Fitting a minibinder to the bacterial hydrolase TatD

A protein surface that mixes charged and aromatic side chains poses an awkward chemical problem. A binder must cover the rings with nonpolar groups while finding partners for any polar atoms it cuts off from water. This was the problem on the bacterial hydrolase TatD, at a site built largely from loops, and the binder was a 75-residue miniprotein.

Target sequence: MKYIDTHSHLYERKFKEDLADVLQRMEDKDVSAIVIGVSLETSKQAVELARNNKRVVGATIGVHPTDTNEKFEAVDYAPLLGEQVVGVGECGFDYYRSPKEDVYVHQREVFEAQVVFASENDLPLMLHVRPSKGSVDAHEDALEVLKIYQKEYGNTVRGNVHFYTSTKEIAREYVSLGFTIAFPGVITFAPDLHDVVRDVPLDMMLAETDAPYAAPVPHRGKRNEPIFVIDTIKAIADIRGEDFEQVAEQLTKNAKTVFLSDKSA

Starting binder sequence: RSSNSEEDLKILLEALADAAKEQGKDAEELAEQFAEVFAKKMAQGEDPADIMIDFYLDNGLQILKGYLDVIAMFI

Predicted complex (target, then binder):
Amino acid sequence: MKYIDTHSHLYERKFKEDLADVLQRMEDKDVSAIVIGVSLETSKQAVELARNNKRVVGATIGVHPTDTNEKFEAVDYAPLLGEQVVGVGECGFDYYRSPKEDVYVHQREVFEAQVVFASENDLPLMLHVRPSKGSVDAHEDALEVLKIYQKEYGNTVRGNVHFYTSTKEIAREYVSLGFTIAFPGVITFAPDLHDVVRDVPLDMMLAETDAPYAAPVPHRGKRNEPIFVIDTIKAIADIRGEDFEQVAEQLTKNAKTVFLSDKSA
Amino acid sequence: RSSNSEEDLKILLEALADAAKEQGKDAEELAEQFAEVFAKKMAQGEDPADIMIDFYLDNGLQILKGYLDVIAMFI
Repeated sequence: MKYIDTHSHLYERKFKEDLADVLQRMEDKDVSAIVIGVSLETSKQAVELARNNKRVVGATIGVHPTDTNEKFEAVDYAPLLGEQVVGVGECGFDYYRSPKEDVYVHQREVFEAQVVFASENDLPLMLHVRPSKGSVDAHEDALEVLKIYQKEYGNTVRGNVHFYTSTKEIAREYVSLGFTIAFPGVITFAPDLHDVVRDVPLDMMLAETDAPYAAPVPHRGKRNEPIFVIDTIKAIADIRGEDFEQVAEQLTKNAKTVFLSDKSA
Repeated sequence: RSSNSEEDLKILLEALADAAKEQGKDAEELAEQFAEVFAKKMAQGEDPADIMIDFYLDNGLQILKGYLDVIAMFI
């Protein structure tokens, strides 16, 4: 696998008609993907995709902070565990759609349950963190929880911050806890993120599409898909002034270290 | 469902007005144009996040960190 898209939702309705073609393009470009669950139902779908498709190299299982009012019950998710499950998530905090005061207690409870489940099963976290408008509050809250549980569970509390849009200072805090920072195709048209792309250590960086959403330049106007992670990787290399092949090799190594270390030991 | 679409449009129009003011653009003119484009592209099945991204790019608006969280709200 030459390239790894670390965050995609290939079970989404937008892929229903041509998923076989999407998978064939991934084969042709040597792209592999991790498919991300956001609820019990989509977690099952992600595992099914990983089981049935070689280019889907893993699935995450979890509950997204905004998609439900449901709790995370380990008894419902434990039956999904197996070689296809490479992480727990998408989980974390989202104060953008709903004010923090309305959602914090519930989101923290659900997030902590997933941190415990991930740590007990030695699985990395796939984090979704969106602060209130003009704030970093959700990142501060996520970092607080991660620090508390690292004191108890050590380095089994590990993972990745998906679709990173915050400051280089916040990114440095996650990196100091051993968490990777993932950049989506948005970096091809949002230059305000370039200072963060330059600052994050390359060995702590991932690339993603978040397909079907937010396709990179030059693919604006198209549905995003895993093969467009190559365009995001090119942008990372260009922004950093570094060699494309060296950057691509390192990002693939990073993704394997975080999510795929038990495969092909 | 129209109420969710109206709420989404309201959130996007507020973000657009902020971006237009910050970048010295006519917020009222852009809001009228966006509302029309949004209605048309939603009817075509396009995603709200992508509609917003393309509208900013087509109208010379920079997509700054503060507006990325609005985009991420839909994904």

All structures and all shifts in binding described here were computed, and none was checked by measurement. Each mutant was made from the best design so far, called the baseline, and compared with it. Every change was in the binder.

The first mutant carried p.Phe74Trp, in the binder's fourth helix, where phenylalanine only grazed the target's Arg97 and Tyr213. As a result of the change, predicted affinity was neither gained nor lost, and the baseline stood. Tryptophan grazed the same residues. A larger ring helps when it buries more surface, and this one apparently found little to bury.

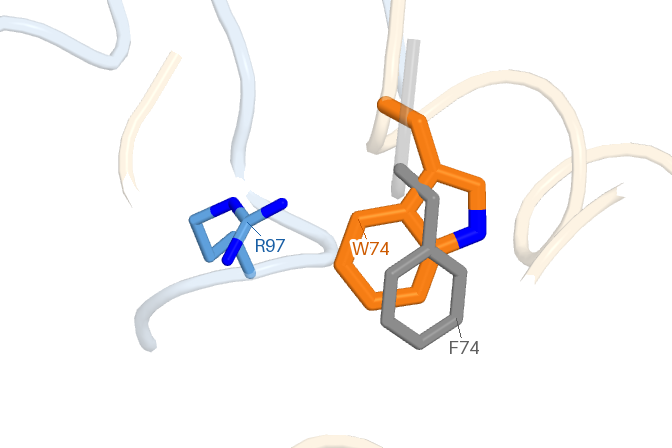
The p.Phe74Trp change near target Arg97, with the old side chain in gray, the new one in orange and target residues in blue. Each close-up shows one of several predicted models, with close polar atoms joined by dashes; some don't hold up in repeat predictions, and the text doesn't count them.

The change p.Lys65His also lay in the fourth helix. Lysine rested against the target's Asp192 and Leu193, formed a salt bridge with Asp195 and hydrogen-bonded to Asp192 through its backbone. Once histidine was in place, the binder was predicted to hold the target as before, and lysine was kept. Histidine retained the Asp192 contacts and lost the salt bridge, but hydrogen-bonded to the backbone of target Thr165 and Ser166. Elsewhere, binder Arg1 met target Tyr213. The gains and losses seemed to cancel.

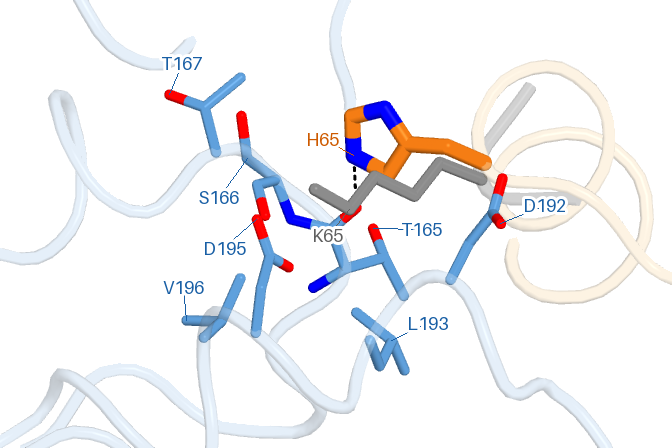
The p.Lys65His change among target Thr165, Ser166, Asp192, Leu193 and Asp195.

Next, p.Asp47His and p.Ala72Gly came together. Asp47, in a binder loop, lay against target Tyr213, while Ala72, in the fourth helix, touched target Arg130. The computed verdict was a probably better binder, and the pair entered the baseline. His47 still lay against Tyr213, Gly72 merely skimmed target Asp94, His128 and Arg130, and binder Asp69 gained contact with target Pro131. Histidine may have suited an aromatic neighbor better than a carboxylate did, or losing a methyl group may have let the helix settle, but neither change could be credited alone.

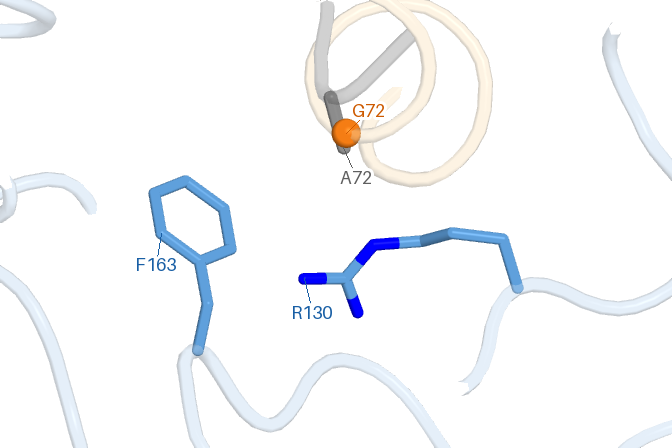
The p.Ala72Gly change beside target Arg130 and Phe163.

At the binder's amino terminus, p.Arg1Glu replaced an arginine that brushed the target's Thr66 and Asp67. As for predicted binding, the mutant ended up about level with the baseline and was set aside. Glutamate made no lasting contact. Farther off, the backbone of binder Gly72 bonded to target Arg130, and binder Leu68 left target Val186. Tolerance of a reversed charge suggested that the terminus contributed little.

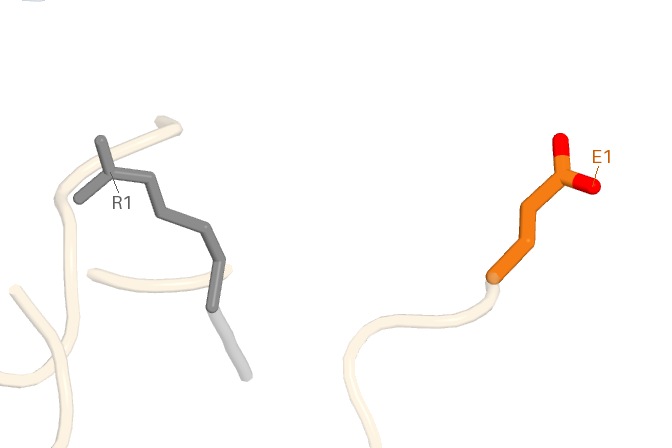
The p.Arg1Glu change, with the old binder laid onto the new pose and no target residue near enough to draw.

The change p.Arg1His replaced the same arginine, with its faint contacts to target Thr66 and Asp67. This mutant's predicted affinity was maintained, and arginine stayed. Histidine settled against the target's Val38 and His64. A new contact need not bring a net gain, perhaps because pinning down a mobile chain end costs about as much as the contact returns.

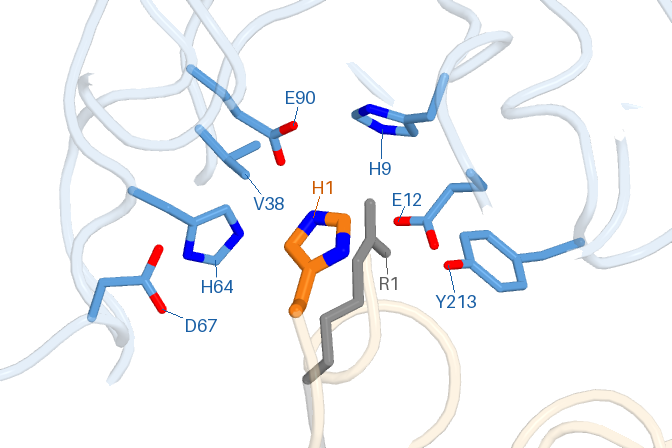
The p.Arg1His change near target Val38, His64 and Asp67.

In the third helix, p.Asp50Tyr replaced an aspartate that hydrogen-bonded to the backbone of target Ala214 and formed a salt bridge with Arg220. The mutant was predicted to associate far less readily than the baseline and was dropped. Its placement on the target was too uncertain for any contacts to be read. A bulky, uncharged ring probably could not stand in for a short carboxylate held between a backbone and an arginine.

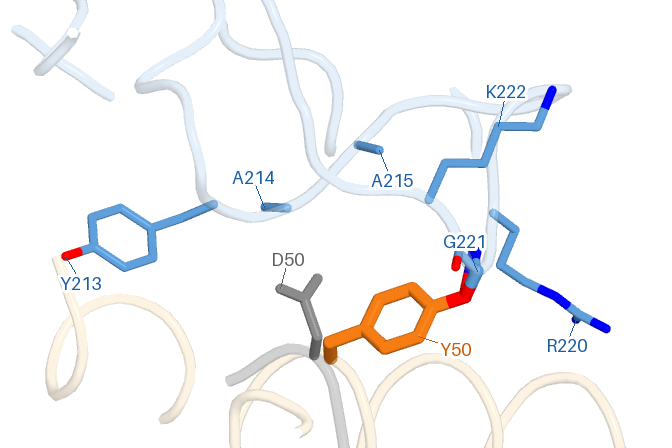
The p.Asp50Tyr change near target Tyr213, Ala214 and Arg220.

One turn along that helix came p.Ile53Tyr. Isoleucine nestled against the target's Phe189, Ala214 and Arg220. With this change, predicted affinity was lost, so isoleucine remained. Tyrosine still met Phe189 and Arg220 but no longer Ala214. Binder Ile75 gained contact with target His162, but the bonds from binder Gly45 to Lys14, Asp50 to Ala214 and Asp54 to Arg220 all disappeared. The larger ring probably shifted the helix, which would explain how one side chain could cost its neighbors their bonds.

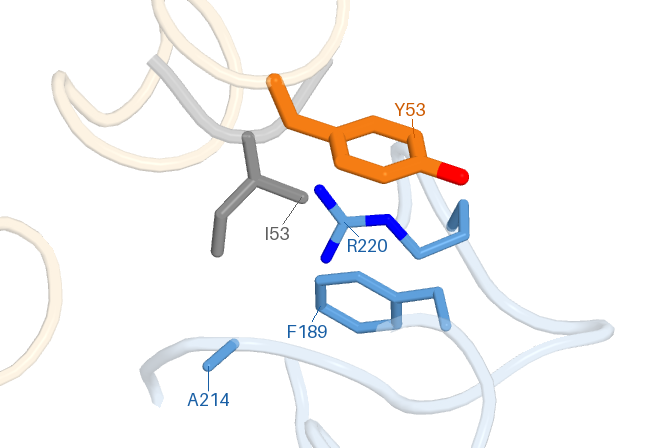
The p.Ile53Tyr change among target Phe189, Ala214 and Arg220.

The change p.Ser2Asp altered a serine in the amino-terminal loop that had no stable contact with the target. Once aspartate was introduced, the binder was expected to bind as before, and the baseline was unchanged. Aspartate found no partner either, and its charge presumably stayed in water.

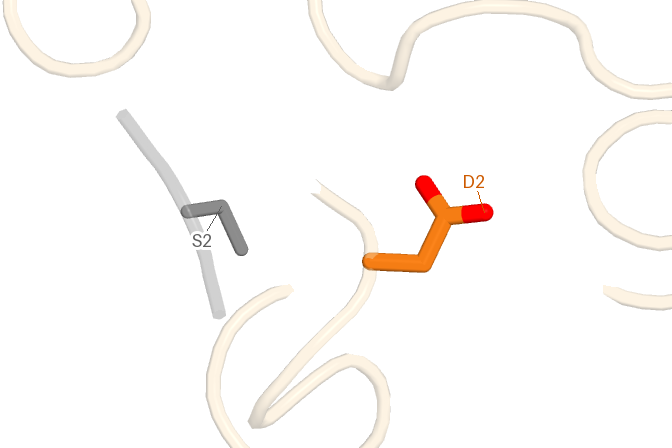
The p.Ser2Asp change, with the old binder superposed on the new pose and no target residue within drawing range.

With p.Lys65Arg, the change again fell on the lysine that touched target Asp192 and Leu193 and paired with Asp195. The prediction marked this mutant as probably a better binder, and it became the baseline. Arginine kept the salt bridge and the bond from its own backbone to Asp192, while adding contact with Ser166 and hydrogen bonds to the backbone of Ser166 and Asp192. Elsewhere, binder Arg1 met His64, Gly72 bonded to Arg130, and Leu68 left Val186. Lysine had offered the salt bridge and histidine the reach to Ser166. Arginine's broad, charged guanidinium group offered both, which likely explained its advantage.

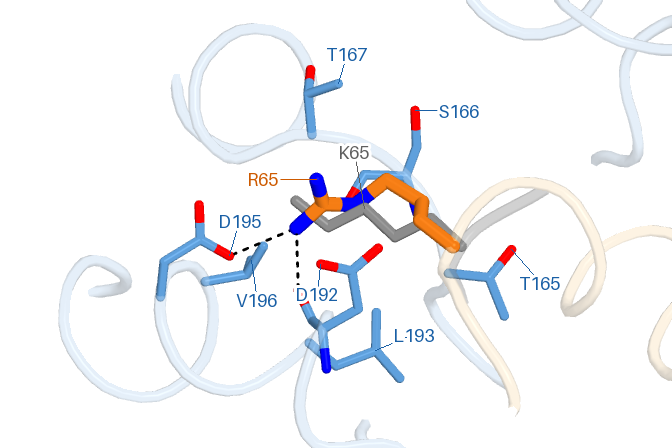
The p.Lys65Arg change among target Ser166, Asp192, Leu193 and Asp195.

The loop change p.Glu46Gln removed the charge from a glutamate in marginal contact with target Lys14. In the prediction, the binder ended up binding about as well as before, and glutamate was retained. Glutamine had no persistent contact, although binder Ile11 now touched target Tyr96. The nearby opposite charges had apparently been worth little, as is common when both are exposed to water.

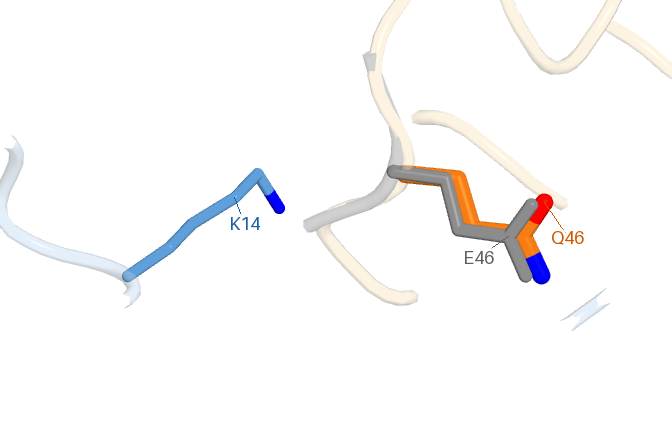
The p.Glu46Gln change near target Lys14.

In the third helix, p.Asp54Glu lengthened an aspartate that formed a salt bridge with target Arg220. The mutant's computed affinity held steady, and it was not carried forward. Glutamate kept the bridge, lay against Arg220 and Gly221, and hydrogen-bonded to the Gly221 backbone. Binder Asp58 also paired with Arg220, while Ile11 met Tyr96 and Leu68 regained Val186. However, binder Asp50 and Ile53 both lost their hold on Arg220. The arginine seemed to have traded partners with no net benefit.

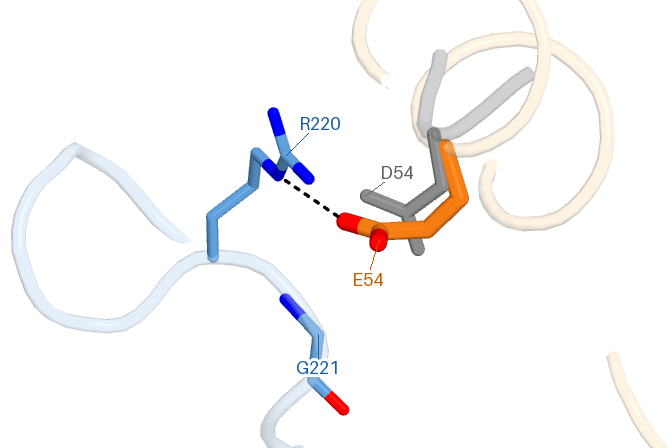
The p.Asp54Glu change beside target Arg220 and Gly221.

Just before the fourth helix, p.Leu64Lys replaced a loop leucine that leaned on target Asp192. This mutant was predicted to associate more readily and took over as the baseline. Lysine made only glancing contact with Asp192, so direct contacts did not explain the gain. A positive charge may simply have suited the neighborhood of Asp192 and Asp195 better than a hydrocarbon did, since electrostatic attraction acts at a distance.

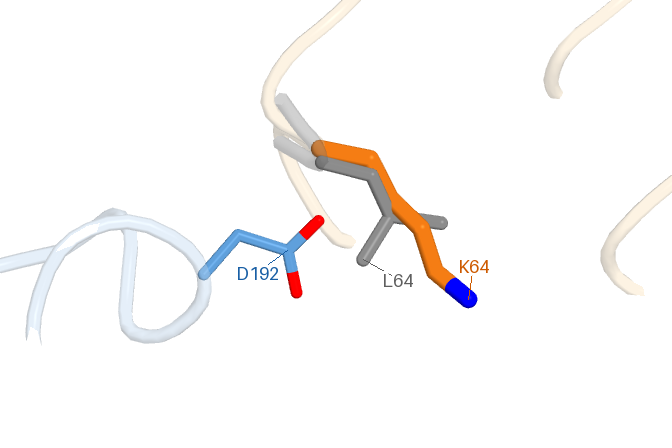
The p.Leu64Lys change near target Asp192.

The change p.Gly45Lys added a side chain to a loop glycine whose backbone hydrogen-bonded to target Lys14. Predicted affinity neither rose nor fell as a result, and glycine stayed. Lysine made the same backbone bond and nothing more. An interaction through the main chain can survive a very different side chain, provided the loop keeps its shape.

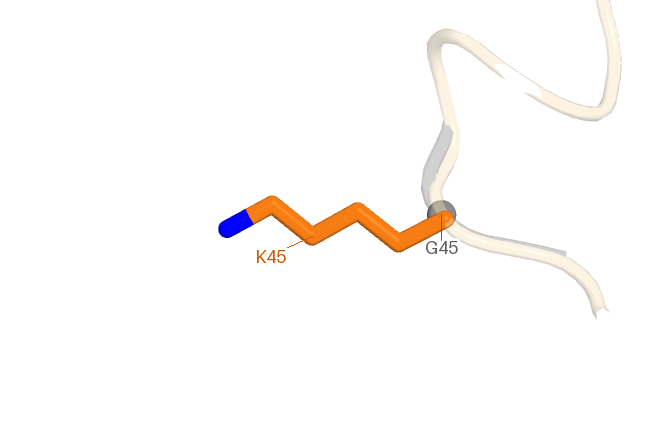
The p.Gly45Lys change, with no target residue close enough to be drawn.

Then p.Asp50Asn put an amide in place of the carboxylate that bonded to the backbone of target Ala214 and paired with Arg220. With asparagine there, the binder was predicted to hold the target more loosely, and aspartate was kept. The Ala214 bond survived, but the salt bridge did not. Because the two side chains are nearly the same size, this pointed to the charge itself, which tyrosine had also lacked. The same bridge had vanished without a predicted penalty in p.Asp54Glu, but there another acid had stepped in.

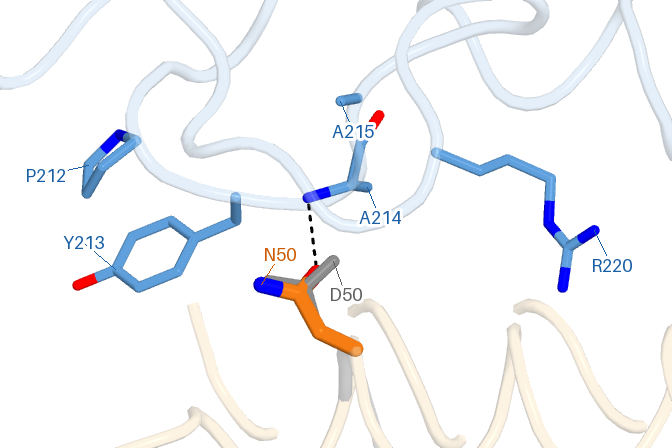
The p.Asp50Asn change near target Tyr213, Ala214 and Arg220.

In the fourth helix, p.Met73Thr shortened a methionine that lay across the target's Tyr96 and Arg97. The computed assessment was a probably stronger binder, and threonine joined the baseline. It kept both contacts, hydrogen-bonded to target Asp94 and bonded through its backbone to Arg97. Binder Phe74 also came to rest against Arg97. With a methyl group for packing and a hydroxyl for bonding, threonine appeared to match this partly polar patch better than methionine had.

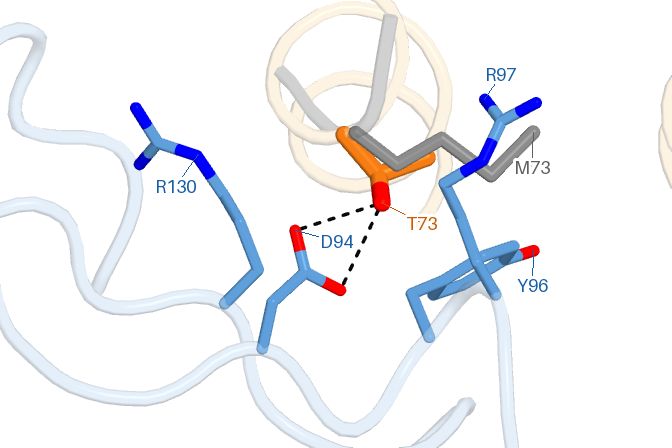
The p.Met73Thr change among target Asp94, Tyr96 and Arg97.

The changes p.Arg65Glu and p.Gly66Leu were made together in the same helix. Arginine touched target Ser166, bonded to Asp192 and paired with Asp195, whereas glycine had no regular partner. The binder ended up with weaker predicted binding, and both changes were discarded. Glutamate still touched Asp192 and bonded to it through its own backbone, but lost Ser166 and the salt bridge. Leucine made no lasting contact. An acid facing target aspartates was the likelier cause, though an effect of leucine could not be excluded.

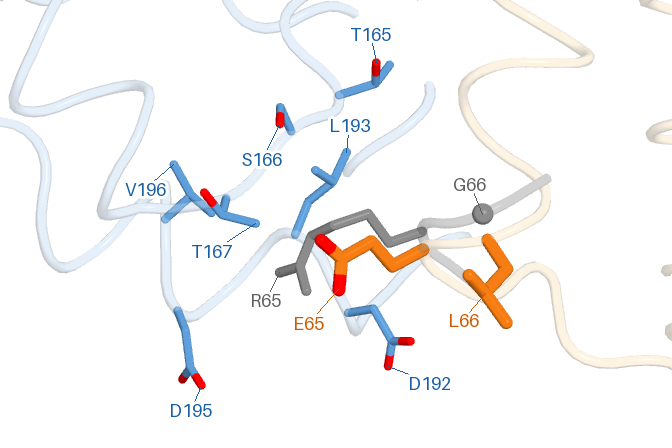
The p.Arg65Glu and p.Gly66Leu changes near target Ser166, Asp192 and Asp195.

The change p.Gly72Ala restored the original alanine where the glycine backbone now hydrogen-bonded to target Arg130. The mutant's predicted affinity was maintained, and glycine remained. Alanine gave up that bond but lay against Arg130 and Phe163, apparently an even exchange. This hinted that His47 had driven the earlier paired gain, although the baseline had moved on too much for certainty.

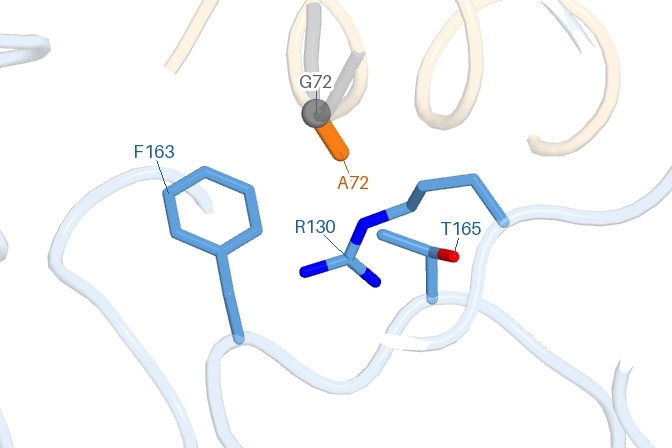
The p.Gly72Ala change beside target Arg130, Phe163 and Thr165.

The best design overall carried p.Asp47His, p.Leu64Lys, p.Lys65Arg, p.Ala72Gly and p.Met73Thr. It was predicted to bind far better than the starting design, with a confidently modelled interface.

Final binder sequence: RSSNSEEDLKILLEALADAAKEQGKDAEELAEQFAEVFAKKMAQGEHPADIMIDFYLDNGLQIKRGYLDVIGTFI

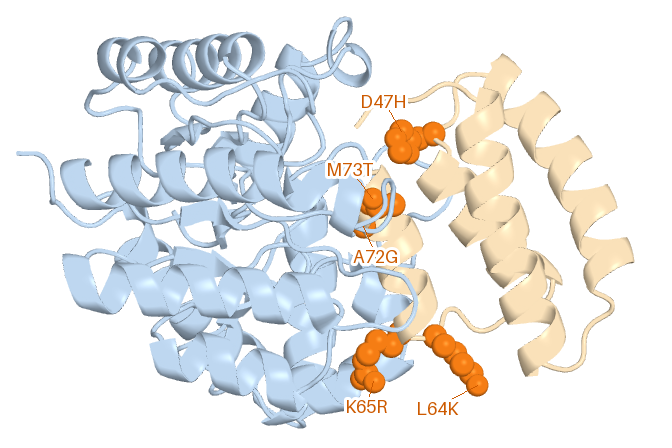
The whole final complex, with the target in pale blue, the binder in pale orange and the side chains that differ from the start as orange spheres.

Taken together, the predictions favored a binder anchored by its third and fourth helices. On the third, they favored acids at binder positions 50 and 54 facing target Arg220, specifically aspartate at 50, and a compact aliphatic side chain at 53 against Phe189 and Ala214. Around the start of the fourth, they favored positive charge near target Asp192 and Asp195, with lysine at 64 and arginine at 65. Farther along, either glycine or alanine served at 72, and the small, polar threonine was preferred at 73 beside target Asp94, Tyr96 and Arg97.

Histidine at binder position 47 was a plausible partner for target Tyr213. Binder Leu57, Ile63, Leu68, Val70 and Ile75 supplied nonpolar packing, and Asp8 and Asp18 paired with target Arg97 and Lys133, though none of these was varied. The changes tried at positions 1, 2, 45, 46 and 74 made little predicted difference. The predictions argued against tyrosine at 50 or 53, against removing the charge at 50, and probably against an acid at 65.